# Minibinder variants against putative 2'-deoxynucleoside 5'-phosphate N-hydrolase 1

The target was putative 2'-deoxynucleoside 5'-phosphate N-hydrolase 1.

Target sequence: MDIYFAGSIRGGRSDTALYADLIDVLENHGTVLTEHVGTDAVEKKEAVAGLTDVDIYEQDLAWLRQADVVVAEVTTPSLGVGYELGRAVAWEKPICCLYRPSSEHDLSAMIRGNDTVDLLEYETVAGVKADLEAFLHRH

Starting binder sequence: HLSPSEEEQANRRMDNEALDSTLAKLAVAKKNYKAAVANGESAAAQKKAFQSVRKYQVLIALVVHDLH

In silico complex, binder last:
Amino acid sequence: MDIYFAGSIRGGRSDTALYADLIDVLENHGTVLTEHVGTDAVEKKEAVAGLTDVDIYEQDLAWLRQADVVVAEVTTPSLGVGYELGRAVAWEKPICCLYRPSSEHDLSAMIRGNDTVDLLEYETVAGVKADLEAFLHRH
Amino acid sequence: HLSPSEEEQANRRMDNEALDSTLAKLAVAKKNYKAAVANGESAAAQKKAFQSVRKYQVLIALVVHDLH
Repeated sequence: MDIYFAGSIRGGRSDTALYADLIDVLENHGTVLTEHVGTDAVEKKEAVAGLTDVDIYEQDLAWLRQADVVVAEVTTPSLGVGYELGRAVAWEKPICCLYRPSSEHDLSAMIRGNDTVDLLEYETVAGVKADLEAFLHRH
Repeated sequence: HLSPSEEEQANRRMDNEALDSTLAKLAVAKKNYKAAVANGESAAAQKKAFQSVRKYQVLIALVVHDLH
């Protein structure tokens, strides 16, 4: 099972650690799409500095299209994540959105009101793990 | 209360700090994976080390997405 994981790291270091734990859960059930282990394309700061908007758009959209399911952490607002969710809905991919109500951010009606996505409200990875695994198992 | 320009600069600093931190973790994960393979560690240990490399590659992709 190929999984596309979306999220913004602009929630800070606590969100980065949280995303690492979510990715560990996902990797037990499938392959989270990224570059191959043996490539250096984004593994050096100089290579990252050379990436264009077109490079990022085309690669991320190719992974999104390849994915069997989409998992998006939507607590920290991101236009990029919103765009990716819109494309995934149009492609009729199974989508799970993860949202933490304790955050200062309200969840957009474009996500909360969309009955084609599975919305999981949570506060910890341990607390959401079973529901997230149930989503992956259904698809 | 930050102005729009100050907010943009704060975001860039956060993204660059996340990039530097994640690149450092990726380098350690790659070293550990190469060692696990070279030392003939168990299939389970090699799989765990490989998954750690993949995890940090996914996180780098998220940082790159936010940088642009």

Every structure and every ranking of binding described here came from computation, not from experiment.

## K55V/H65W

The first design, K55V/H65W, ranked far worse than the start and could not be placed reliably on the target. On the binder's second helix, K55 had lain against target A20 and I23 and formed a salt bridge with D24, while H65 had hydrogen-bonded to target E84. Both mutations put hydrophobic groups beside carboxylates, so either could have been responsible.

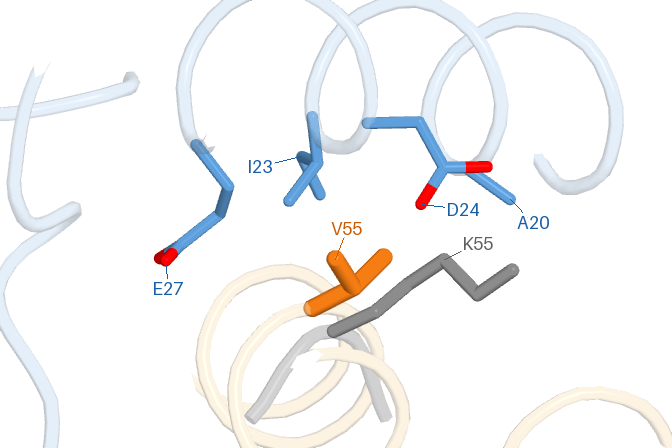
K55V laid onto the earlier pose, with the old side chain gray, the new one orange and target A20, I23, D24 and E27 blue. Dashes in these pictures mark polar contacts in a single prediction; the description keeps to bonds found in a majority of the models.

## V58N/H68Y

V58N/H68Y also ranked far worse than the start, which remained the working design. No dependable pose emerged. Binder V58 had sat against target I23, V32 and T34, a largely nonpolar patch that probably suited an amide poorly. The terminal H68 had hydrogen-bonded to target D53, and its replacement may have added to the cost.

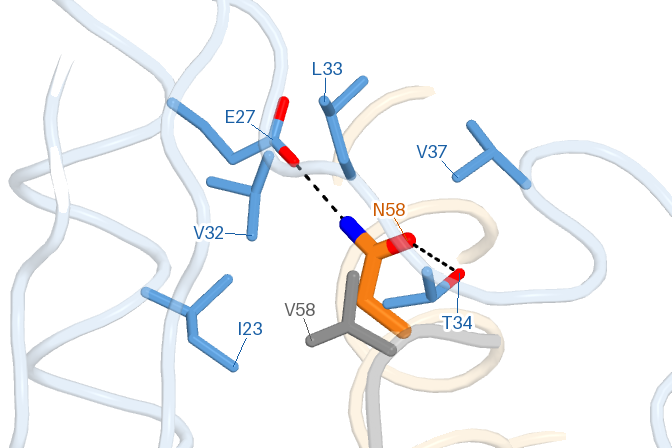
V58N among target I23, V32, L33 and T34.

## Q57R/L59I

With Q57R/L59I, the design ranked about the same and was not kept. Binder R57 gave up glutamine's hydrogen bonds to target T34 and the H36 backbone for a salt bridge with E43. Binder I59 touched only target A20, where leucine had also reached Y19 and I23. The new charge pair may have offset those losses, or neither change mattered much.

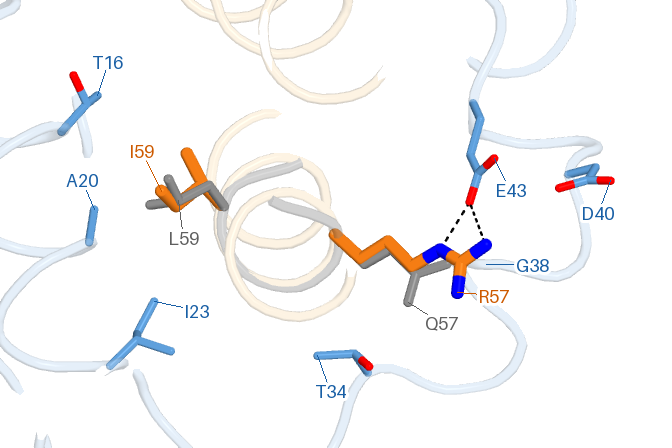
Q57R/L59I with target A20, I23, T34 and E43.

## L2M/N16K/V58T

The triple mutation L2M/N16K/V58T ranked worse, and its placement was uncertain. Neither binder L2, in the opening loop, nor N16, on the first helix, had made steady contact with the target. Suspicion therefore fell on V58T, which kept valine's shape but brought a hydroxyl toward target I23 and V32, although it was not tested alone.

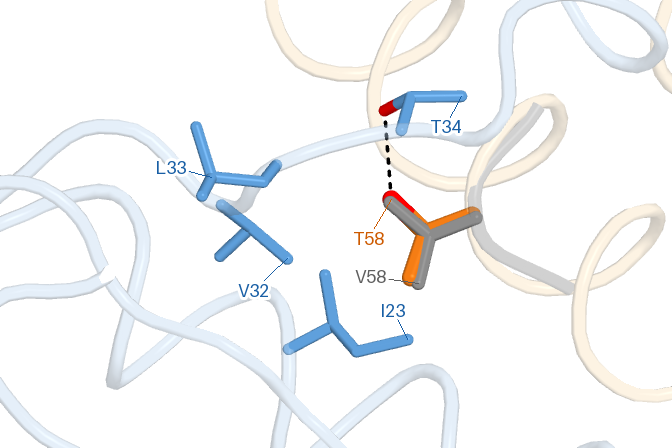
V58T beside target I23, V32, L33 and T34.

## L62Y

On its own, L62Y ranked far worse. Binder L62, on the second helix, had nestled against target F5, A6 and Y19. With tyrosine there was no trustworthy model of the complex, suggesting that this hydrophobic site could not take a longer, rigid side chain with a polar tip.

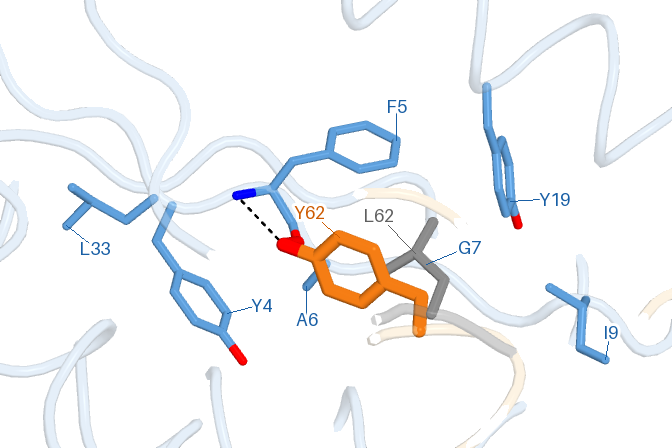
L62Y with target F5, A6, I9 and Y19.

## V58N/H65I

Combining V58N with H65I gave a design that ranked far worse and had no settled pose. Every polar replacement of binder V58 so far had accompanied a decline, consistent with a need for nonpolar contact with target I23 and V32. However, isoleucine at binder position 65 also could not hydrogen-bond to target E84, so the blame could not be divided.

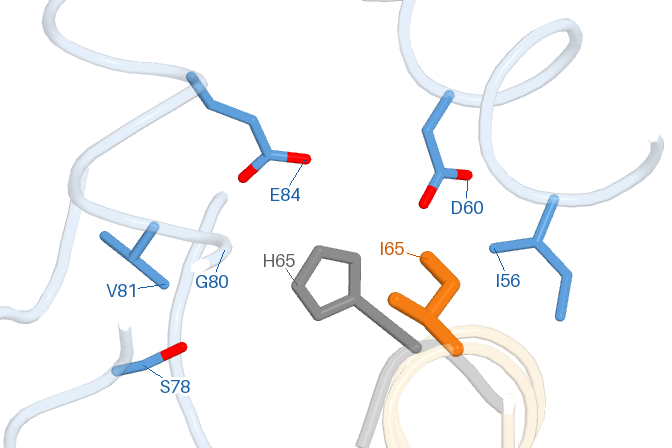
H65I laid onto the earlier pose, near target I56, D60, G80 and E84.

## L23F/R54H

L23F/R54H ranked about level with the working design and was set aside. On the binder's first helix, F23 kept leucine's contacts with target K44 and K45 and spread onto V42, E43 and V48. Binder H54 lay against target V32 and T34 but lacked arginine's salt bridge to E27, and binder H65 lost its hold on target G80 and E84. The broader packing apparently balanced the polar losses.

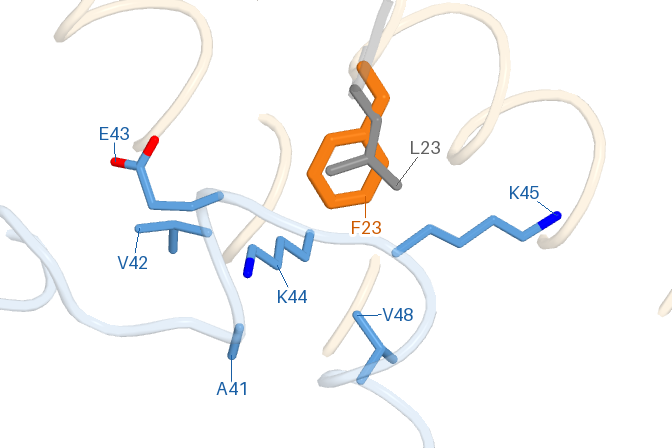
L23F against target V42, E43, K44, K45 and V48.

## L62R

The single mutation L62R ranked far worse, leaving the binder without a convincing position. Arginine would have brought a charge into the site formed by target F5, A6 and Y19. Together with the tyrosine result, this suggested that binder position 62 needed a nonpolar side chain of roughly leucine's size.

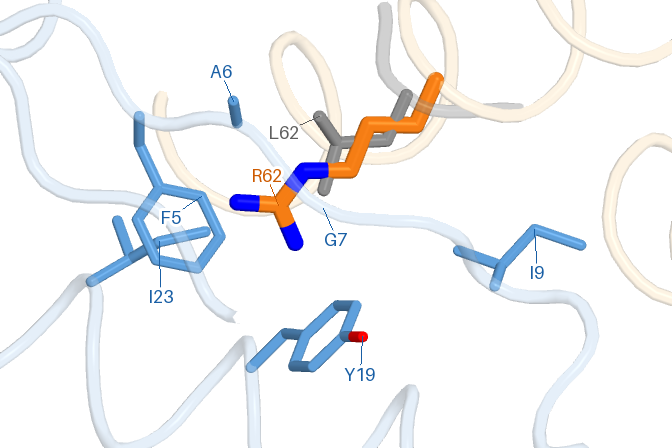
L62R laid onto the earlier pose, among target F5, A6, I9 and Y19.

## D66Y/L67P

Near the end of the second helix, D66Y/L67P ranked worse. Binder D66 had hydrogen-bonded to target S8, the I9 backbone and, through its own backbone, R10, an arrangement a bulky ring was unlikely to preserve. Binder L67 had only grazed target V48, but proline could have distorted the helix. The pose was too uncertain to separate these explanations.

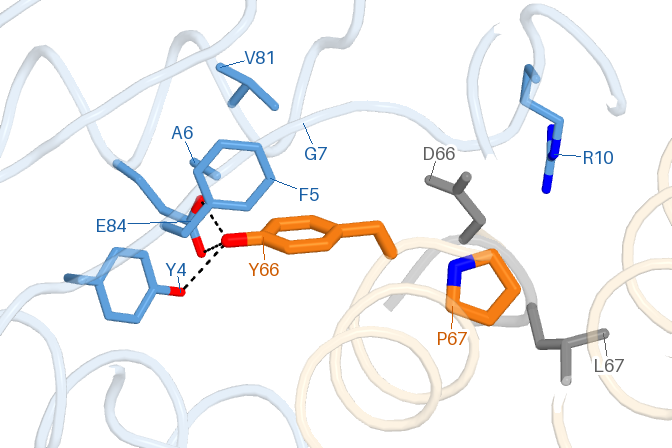
D66Y/L67P with target A6, G7, R10, V81 and E84.

## L19V/V53M/D66Y

L19V/V53M/D66Y ranked far worse, again without a reliable complex. Besides replacing the aspartate that held the target's S8 to R10 loop, it shortened binder L19, which had touched target K45, and lengthened binder V53, which had touched target V37. D66Y was a plausible culprit, but its companions may have contributed.

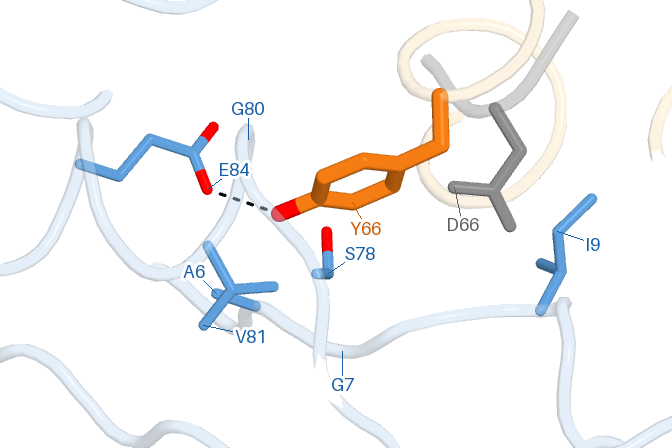
D66Y near target G7, I9, S78 and E84.

## H65K

H65K ranked better and became the working design. Histidine had touched target G80 and hydrogen-bonded to E84. The lysine formed salt bridges with both target D60 and E84 and a hydrogen bond with Y4. A flexible, positively charged side chain seemed well matched to this acidic site, which also fitted the poor showing of the designs carrying tryptophan or isoleucine there.

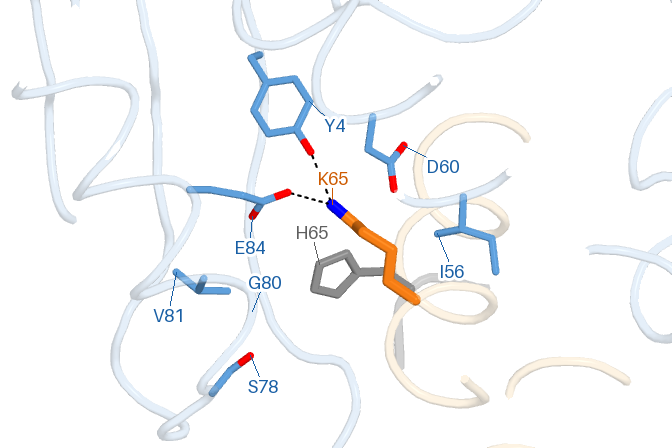
H65K with target Y4, D60, G80 and E84.

## K30V/V53W/V64F

Against the new working design, K30V/V53W/V64F ranked far worse. Binder K30 had formed a salt bridge with target E43 and a hydrogen bond to the V37 backbone, neither available to a valine side chain. Binder V53 had rested on target V37, and binder V64 on target V48 and I56, where aromatic rings may have been too large. With no credible pose, the cause stayed unresolved.

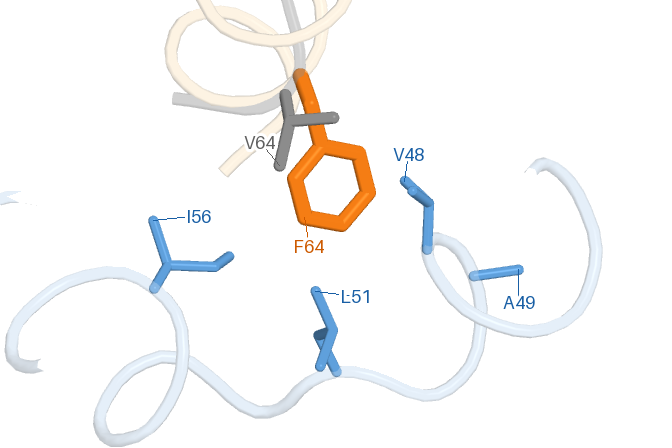
V64F beside target V48, A49, L51 and I56.

## N11E/K55M

The N11E/K55M design ranked far worse. Binder M55 preserved the contacts with target A20 and I23 but lost the salt bridge to D24. On the first helix, E11 gained a salt bridge with target R10, while binder M14 lost contact with that arginine. One new charge pair evidently did not make up for the other changes.

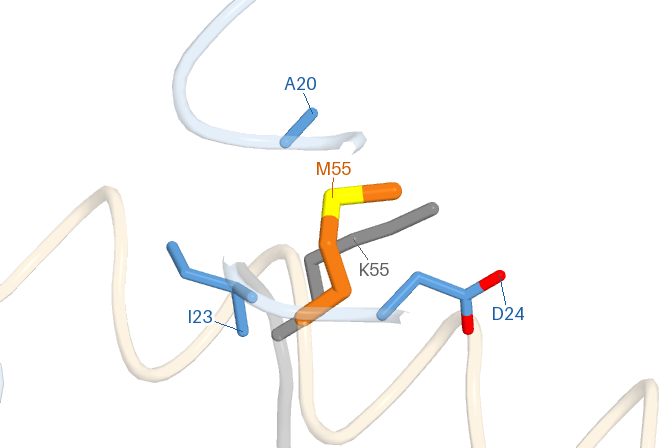
K55M with target A20, I23 and D24.

## K55M

Alone, K55M ranked worse than the working design. Methionine again covered target A20 and I23 without engaging D24, and binder F50 and V53 slipped off target V37. Lysine's charge thus appeared to matter beyond its aliphatic stem. The milder decline also implied that N11E had hurt in the previous design, something its salt bridge did not explain.

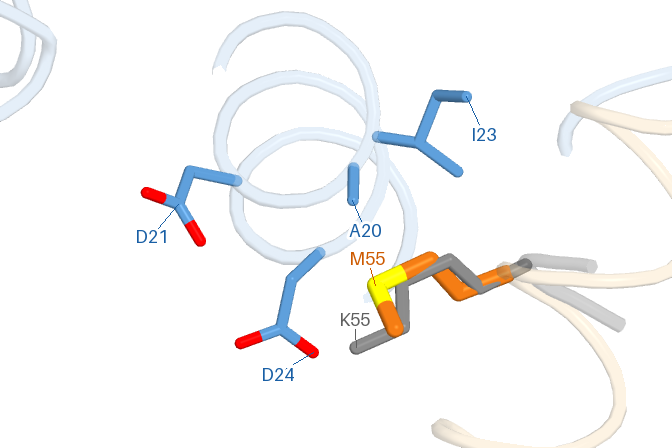
K55M facing target A20, D21, I23 and D24.

## Q57K/K65L

Q57K/K65L likewise ranked worse. Binder K57 traded glutamine's hydrogen bonds for salt bridges with target E35 and E43. Binder L65 still touched target D60 but lost lysine's polar bonds to Y4, D60 and E84. Since a positive residue at 57 had been tolerated earlier, leucine in the acidic site was the likelier cause.

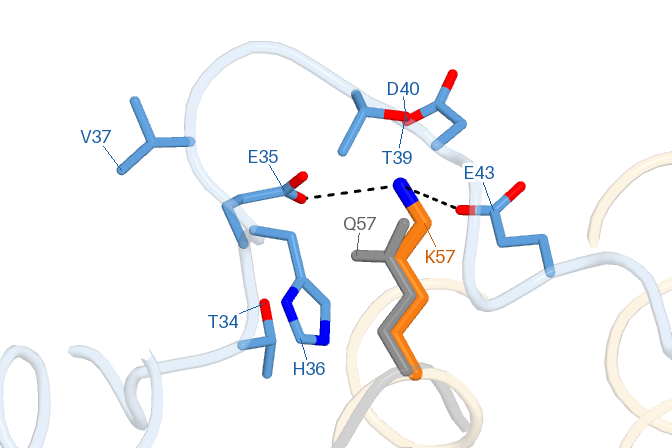
Q57K near target T34, E35, H36 and E43.

## A18I/A61M

Enlarging two alanines with A18I/A61M gave a design that ranked better, and both mutations were carried forward. On the binder's first helix, I18 extended from target I9 to G12 and T16. On the second, M61 settled against target W63, which alanine had only brushed. Both probably filled spare room with nonpolar surface, though their separate shares were unknown.

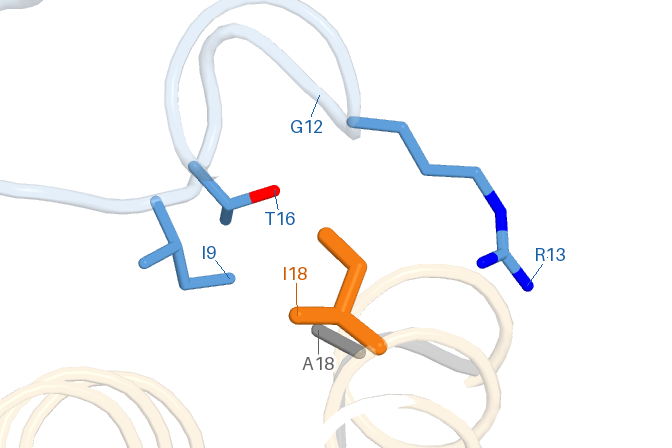
A18I with target I9, G12, R13 and T16.

## D15L/S21E/T22L

D15L/S21E/T22L, all on the first helix, ranked better and became the working design. Binder L15 stayed against target I9 and R10, giving up aspartate's salt bridge to the latter. Binder E21 turned serine's hydrogen bond with target R13 into a salt bridge, and binder E17 joined it. Binder L22 reached target T16, where threonine had made no steady contact. Added packing and charge pairing plausibly outweighed the lost bridge, but no single mutation could be credited.

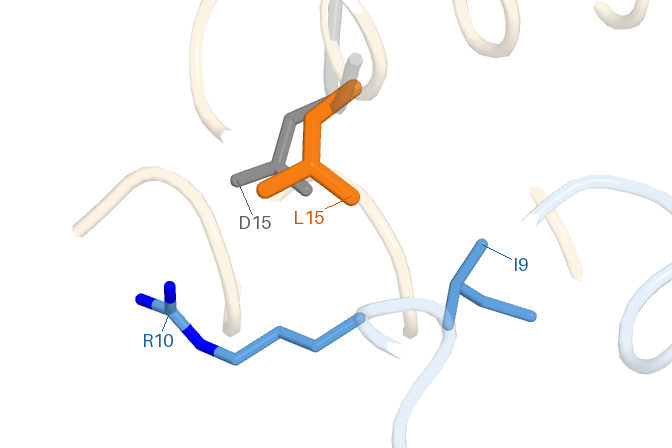
D15L beside target I9 and R10.

## E21P

With E21P, the design ranked worse. Proline lost the salt bridge to target R13 and made no lasting contact of its own. Binder L22 also left target T16, and binder N11 lost a hydrogen bond to target R10. Because proline lacks a backbone amide hydrogen, these wider losses may have reflected a disturbed first helix.

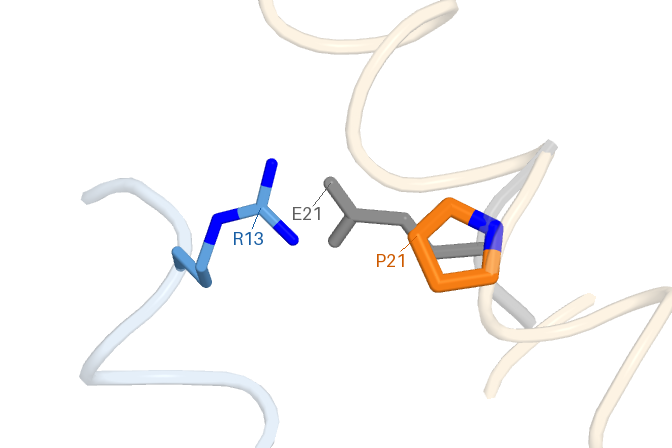
E21P with target R13.

## The final design: D15L/A18I/S21E/T22L/A61M/H65K

The best design overall carried D15L/A18I/S21E/T22L/A61M/H65K. It ranked far better than the start, and its interface was predicted with confidence.

Final binder sequence: HLSPSEEEQANRRMLNEILDELLAKLAVAKKNYKAAVANGESAAAQKKAFQSVRKYQVLIMLVVKDLH

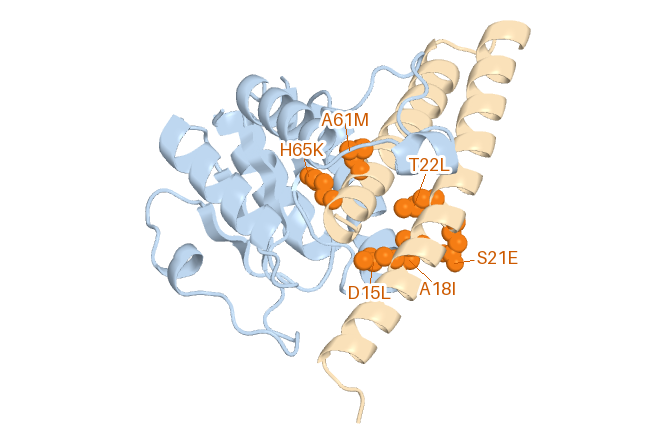
The whole final complex, with the target pale blue, the binder pale orange and side chains that differ from the start as orange spheres.

## What the predictions favored

The predictions favored a hydrophobic face on the binder's second helix. Its clearest requirement was leucine at 62, against target F5 and I9, with less direct support for valine at 58, against target I23, V32 and T34. Binder M61 extended this face onto target W63. Around it, the models preferred lysine at 65 for target D60 and E84 and lysine at 55 for target D24, and the best design retained aspartate at 66 for the target's S8 to R10 loop.

On the binder's first helix, the favored combination placed aliphatic side chains at 15, 18 and 22, along the target stretch from I9 to T16, and glutamates at 17 and 21 beside target R13. Binder positions 23, 54, 57 and 59 appeared more forgiving, at least in the pairs tried.

The predictions argued most directly against tyrosine or arginine at binder position 62, removing the charge at 55, and proline at 21. From combined mutations only, they also disfavored polar residues at 58, hydrophobic ones at 65, glutamate at 11, and aromatic bulk at 53, 64 or 66.